# Mutating a nanobody against Neptunomonas cytochrome c

The target was cytochrome c from Neptunomonas: MRKLIAGIVFFMSIAGISQAEVATDDYVTYRQSVFNLMGWHFKQMGAMIQGRTDYDATEFKQRAEAVAALAQMPAEGFIPETRDTQLPHHVKPEVWYQTERFDELMQGLVVSTTELAKQAGAEDKDDLRAAFGKVARQCKSCHDRYRERM

The starting nanobody, numbered sequentially along its chain: QVQLVESGGGLVQAGGSLRLSCAASGADFPFEEMTWFRQAPGKEREFVAAVSADGRSTTYLPSVKGRFTISRDNAKNTVYLQMSSLKPEDTAVYYCGGDENEWYGYLGLYDYWGQGTQVTVSS

Modelled complex:
């Protein structure tokens, strides 16, 4: 006759793992800081493209590479928990509901800034101006959809 | 609806002067940077002059510095370009551009553009 073996009750204790916390509002400050740094470089590149300042191919390339690296960073700062932040900001609510479109625009920024960095330092102004213009239109497209007017 | 309307262009002899105006209508807000650009036939549009929101900071294309003066009157929502010592090389369609965000000026992507005013400088 069969003997039933008593089952072992497996008890998993959840051990508290202490991790460094990032306050929710730090994500807001993070994305704002990344965009401010991108703007800093972009203004100076744009001034060279427009002839407001002398074109320096070495400086332009360094700034284009900085913008390409920075373009990969802002998405991390757009967590849903920041939707109701009390910090000053200009983000339209649509960013939280149109996530596929927002992600497409963010990826477009990464692609266009990478292409600009590859073309930076060239002496052919027409190709450089076209690549810079593509990045500028990415900035504007996102701002028109997801940034409130001041 | 916001509109920018340029005026004051025309035909002038070399060494002469013109004053261009760009009036904004329908705007509930002052523009940040306002800018004059120009485009000669067969050439790219080029920056001419810019003025900050408060009128205190100005920037000029090197070839027009000392000859052209940009200013603005925020009470009238109007930007001006006083051109003097005009040369045949200044012949172009002159456009004003403005935006609520100074960033777009550096990107060449103003939200608002005028239709342009023709300046022709004869030798």
């Amino acid at each position: 006759m069969r003997k039933l073996i008593a089952g072992i009750v497996f008890f998993m204790s959840i051990a508290g793992i202490s991790q460094a916390e990032v306050a929710t509002d730090d994500y807001v400050t993070y994305r704002q800081s990344v965009f401010n740094l991108m703007g800093w470089h972009f203004k100076q590149m744009g001034a060279m493209i427009q002839g407001r300042t002398d074109y320096d191919a070495t400086e332009f390339k360094q700034r284009a590479e900085a913008v390409a690296a920075l373009a990969q960073m802002p998405a991390e700062g757009f967590i849903p928990e920041t939707r109701d932040t009390q910090l000053p900001h200009h983000v339209k609510p649509e960013v939280w509901y149109q996530t596929e479109r927002f992600d497409e625009l963010m990826q477009g920024l990464v692609v266009s800034t990478t292409e600009l960095a590859k073309q930076a330092g060239a002496e052919d102004k027409d190709d450089l101006r076209a690549a810079f213009g593509k990045v500028a239109r990415q900035c504007k497209s996102c701002h028109d959809r997801y940034r409130e007017r001041m | 609806q916001v509109q920018l309307v340029e005026s004051g262009g025309g035909l002038v002899q070399a060494g002469g002067s013109l004053r261009l105006s760009c009036a904004a209508s329908g705007a509930d807000f002052p523009f940040e940077e306002m800018t004059w650009f120009r485009q000669a036939p067969g050439k790219e549009r080029e920056f001419v002059a810019a003025v900050s929101a408060d009128g205190r900071s100005t920037t000029y294309l090197p070839s027009v510095k000392g000859r052209f003066t940009i200013s603005r009157d925020n009470a009238k929502n109007t930007v001006y370009l006083q051109m003097s010592s005009l040369k045949p090389e200044d012949t172009a369609v002159y456009y004003c551009g403005g935006d609520e965000n100074e960033w777009y000026g550096y990107l060449g992507l103003y939200d608002y553009w005028g239709q342009g005013t023709q300046v022709t400088v004869s030798s």

All structures, and all verdicts on whether a mutation helped or hurt binding, were computed rather than measured.

## 1. E33R and T35R

The first variant placed arginines at the nanobody's E33 and T35, in CDR1. Neither original residue had known partners, because the starting design could not be placed reliably on the target. Predicted affinity was lower, and placement stayed uncertain, so no contact explained the decline.

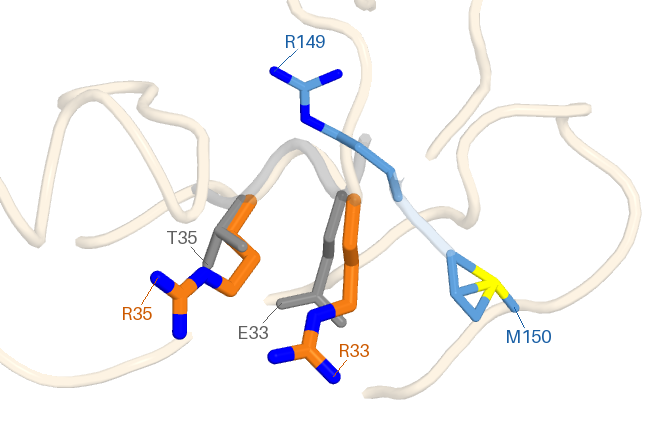
E33R and T35R with target R149 and M150, the old binder overlaid on the new pose; old side chains are gray, new ones orange and target residues blue. Only one of the repeated predictions is pictured each time, with dashes for its possible hydrogen bonds; some don't hold up in repeat predictions, and the text doesn't count them.

## 2. Y106E

In CDR3 of the starting design, Y106, whose contacts were unknown, became a negatively charged glutamate. The variant underperformed in silico and found no dependable pose. The aromatic ring may have been useful.

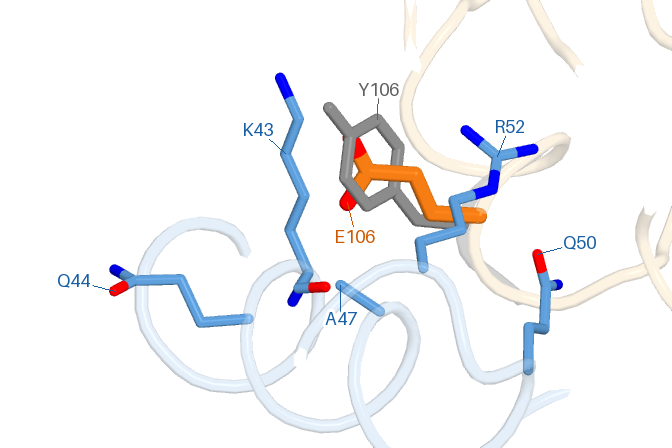
Y106E with target K43, Q44, A47, Q50 and R52.

## 3. T35Y and A50V

These mutations enlarged T35 in CDR1 and A50 in CDR2, neither with an established partner. The variant was predicted to bind worse than the start. With its position still unresolved, the cause was unclear.

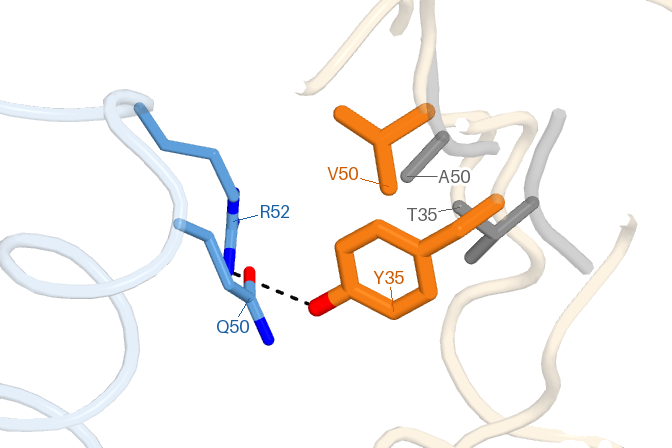
T35Y and A50V with target Q50 and R52.

## 4. E33P and Y106L

Rigid proline replaced E33 in CDR1, and leucine replaced Y106 in CDR3, both still without assignable contacts. Predicted affinity fell. No convincing complex emerged, and neither mutation could be blamed alone.

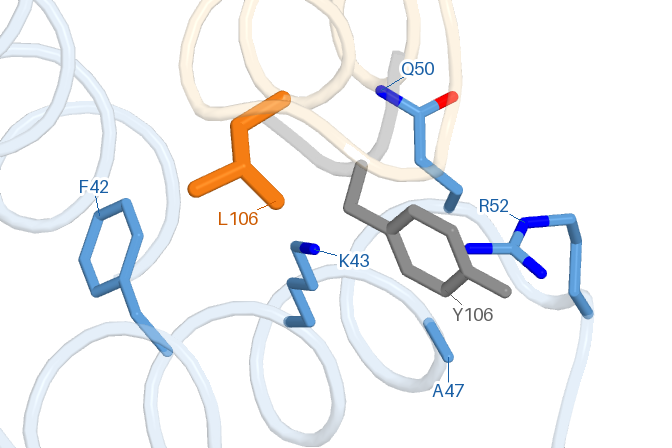
Y106L with target F42, K43, A47, Q50 and R52.

## 5. W103N and Y106N

The CDR3 aromatics W103 and Y106, with no defined partners, both became small, polar asparagines. This variant underperformed the start in silico and also lacked a trustworthy pose. Every replacement of Y106 had now accompanied a decline, hinting that tyrosine suited the position.

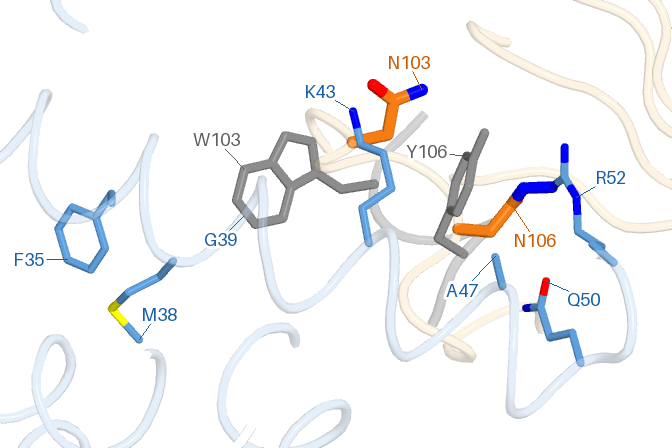
W103N and Y106N with target F35, M38, G39, K43, A47, Q50 and R52.

## 6. N101S and L107K

Within CDR3, N101 shrank to serine and hydrophobic L107 became a positively charged lysine. What either had touched was unknown. Binding was predicted to be worse, and the model again offered no reliable contacts to explain it.

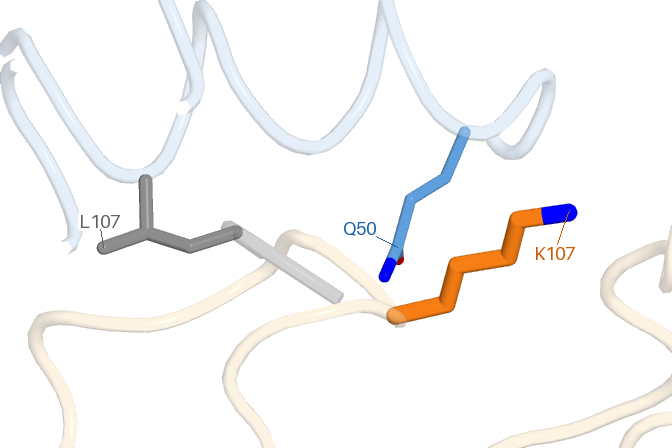
L107K with target Q50, the old binder overlaid on the new pose.

## 7. Y104V and G105L

This variant removed the ring of Y104 and gave G105 a side chain, at CDR3 positions with no established contacts. Predicted affinity was lower. The pose remained uncertain, though losing aromatic surface or glycine's flexibility could have mattered.

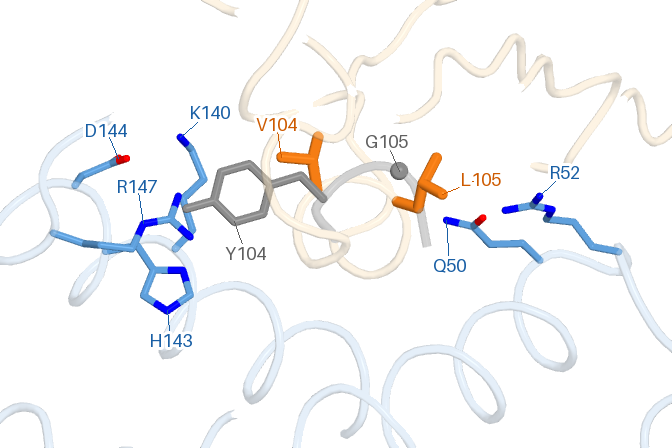
Y104V and G105L with target Q50, R52, K140, H143, D144 and R147.

## 8. N101D and G108N

In CDR3, N101 became its acidic counterpart, aspartate, and G108 became asparagine. Neither had known partners in the starting design. The variant outperformed the start in silico and became the current lead.

The nanobody now adopted a well-defined pose, in which D101 formed a salt bridge with target R147 and N108 only grazed target Q50. Charge pairing was a plausible source of the gain, although the mutations were not tested separately.

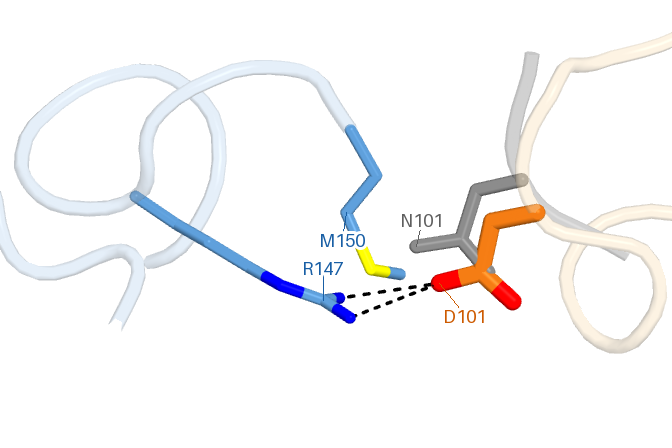
N101D with target R147 and M150.

## 9. E100D and W103L

Both mutations made CDR3 side chains of the current lead smaller. E100 had formed a salt bridge with target R149, while W103 had rested against target K43, C139 and H143. Predicted affinity was much higher, and both mutations were carried forward.

D100 kept the salt bridge, and also packed against target M150 and hydrogen-bonded to its backbone. L103 lay against target F42 and K43. Elsewhere, the nanobody's D101, E102 and Y112 gained packing with target M150, K43 and R149, respectively, while its L107 left target F42. The smaller side chains may have let the loop settle closer, but their individual shares were unknown.

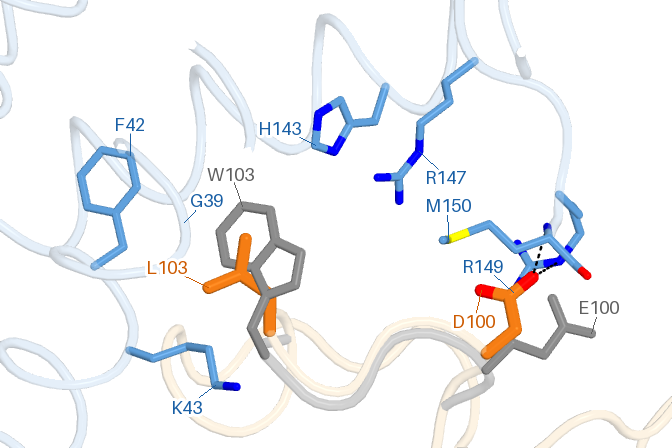
E100D and W103L with target G39, F42, K43, H143, R147, R149 and M150.

## 10. Y104W

Y104 in CDR3, which had packed against target K140 and H143 and hydrogen-bonded to target H143 and R147, became tryptophan. The variant was predicted to bind better and took over as the current lead.

W104 gave up those hydrogen bonds but extended its packing to target C139. Target K140 gained a salt bridge with the nanobody's D99 and a hydrogen bond with the backbone of its L109, although L103 lost contact with target F42. The broader indole ring probably fitted this helical surface well enough to outweigh the losses.

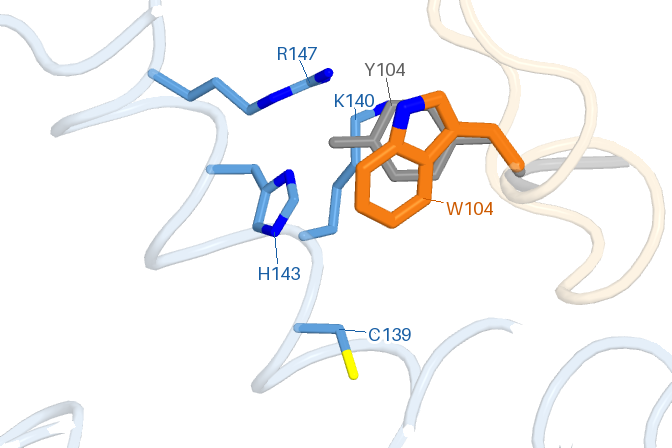
Y104W with target C139, K140, H143 and R147.

## 11. D99V and L103F

In CDR3, valine replaced D99, which had formed salt bridges with target K140 and R149. Phenylalanine replaced L103, which had leaned on target K43. The variant underperformed the current lead in silico.

V99 made no lasting contact, and F103 shifted to target G39 and F42. Despite some new contacts elsewhere, D101 lost its salt bridge with target R147, and the nanobody's E44 approached the like-charged target D126. Removing an acid from a basic patch was a likely cost, though the bulkier F103 may have contributed.

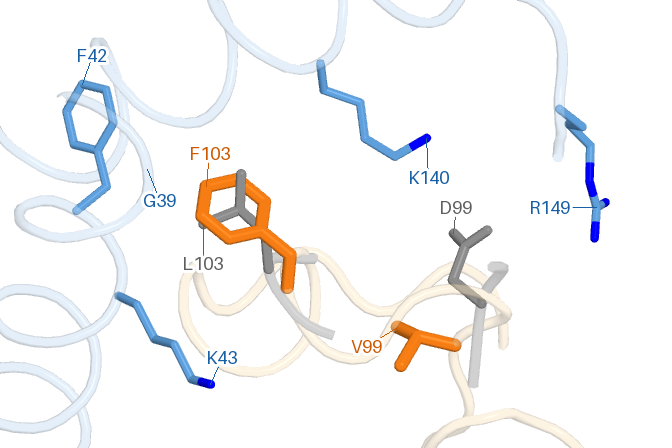
D99V and L103F with target G39, F42, K43, K140 and R149.

## 12. W104F and Y112W

Both mutations exchanged CDR3 aromatics. W104 had covered target C139, K140 and H143, while Y112 had packed against and hydrogen-bonded to target R149. Predicted affinity dropped sharply relative to the current lead.

F104 retained tryptophan's partners, but W112 kept only the packing, and the nanobody's F29 lost contact with target R149. Weaker support around that arginine, together with the smaller ring at 104, may explain the drop.

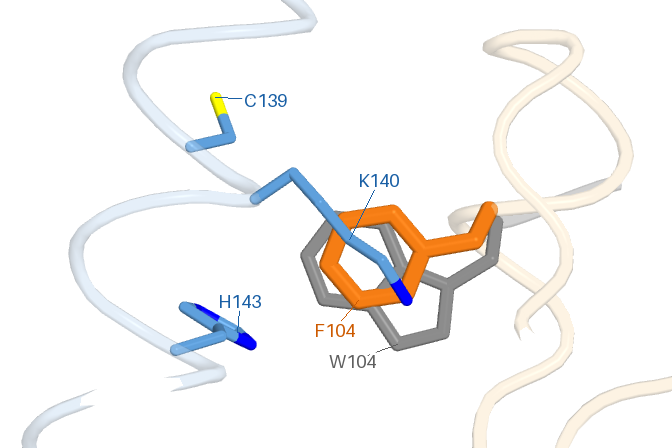
W104F with target C139, K140 and H143.

## 13. F31L and D99V

F31 in CDR1, which had no persistent target contact, became leucine. D99, the partner of target K140 and R149, again became valine. This variant was predicted to bind worse than the current lead.

Neither new residue engaged the target steadily. The nanobody's Y110 gained a hydrogen bond to target R52, but those from D100 to target M150 and from L109 to target K140 disappeared. The shared mutation with variant 11 suggested that D99 helped anchor the loop.

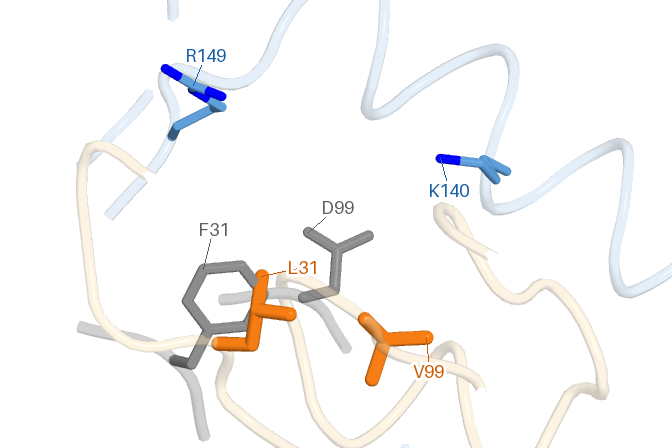
F31L and D99V with target K140 and R149.

## 14. S52N and W104F

Asparagine replaced the nanobody's S52, a CDR2 residue without a stable target contact. Phenylalanine replaced W104, which had lain against target C139, K140 and H143. The variant underperformed the current lead by a wide margin in silico.

N52 found no steady partner, and F104 no longer reached target C139, which the nanobody's L107 touched instead. D99 lost its salt bridge with target K140, and F29 left target R149. The smaller ring may have unsettled its neighbours, although an indirect effect of S52N remained possible.

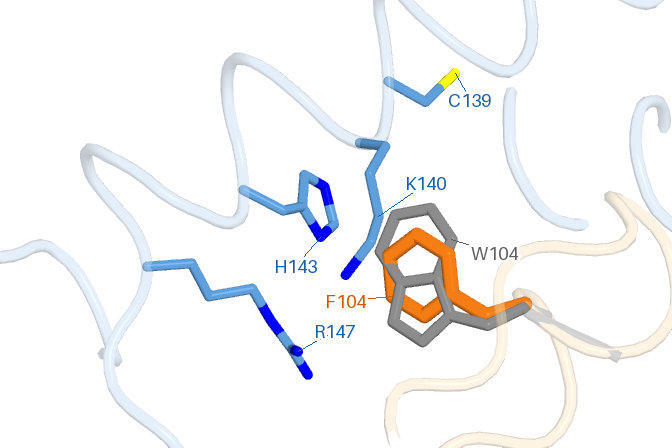
W104F with target C139, K140, H143 and R147.

## 15. F31L and W104F

This variant combined leucine at F31, which had not steadily touched the target, with phenylalanine at W104, which had packed against target C139, K140 and H143. Predicted affinity was lower than for the current lead.

L31 remained unengaged, F104 kept the same partners, and L107 gained contact with target C139, so the contacts did not explain the decline. Still, every variant carrying W104F had fared worse, suggesting that ring size mattered, though the mutation was never tested alone.

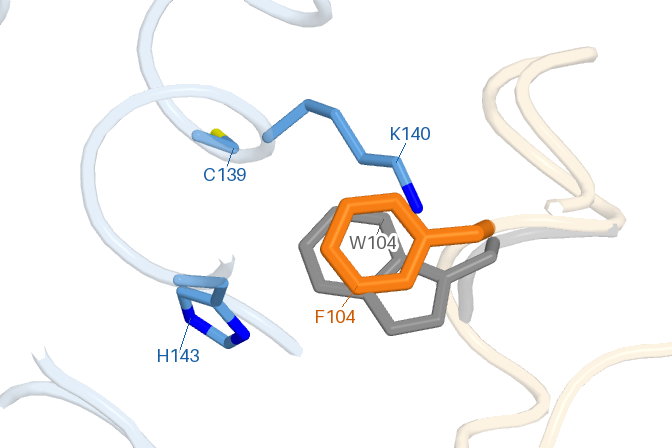
W104F with target C139, K140 and H143.

## What this target wants from a binder

Variant 10 was the best overall, with far higher predicted affinity than the start and a confidently modelled interface. It carried E100D, N101D, W103L, Y104W and G108N.

Its sequence was: QVQLVESGGGLVQAGGSLRLSCAASGADFPFEEMTWFRQAPGKEREFVAAVSADGRSTTYLPSVKGRFTISRDNAKNTVYLQMSSLKPEDTAVYYCGGDDDELWGYLNLYDYWGQGTQVTVSS

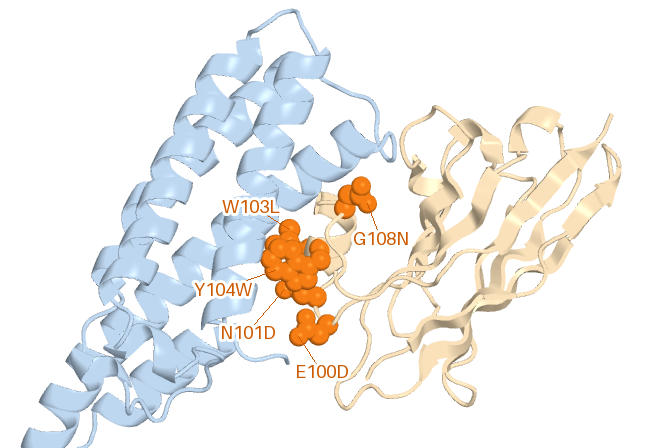
The final complex, with the target pale blue, the nanobody pale orange and side chains that differ from the start shown as orange spheres.

The predictions favored an acidic CDR3 facing the target's basic residues. D99 and D111 paired with target K140 and R149, D100 with R149, D101 with R147, and E102 with K43. In CDR1, E33 paired with target R52.

Between these charges, the models favored fitted packing: tryptophan at 104 against target C139, K140 and H143, and a compact leucine at 103 against target K43. Y106 lay against target K43, A47 and R52, while L107 and L109 covered the helix around target A136. F29 and Y112 supported target R149, the latter also through a hydrogen bond.

Although mostly drawn from paired mutations, the predictions argued against removing the charge at 99, shrinking the ring at 104, restoring an aromatic at 103, or replacing the tyrosines at 106 and 112.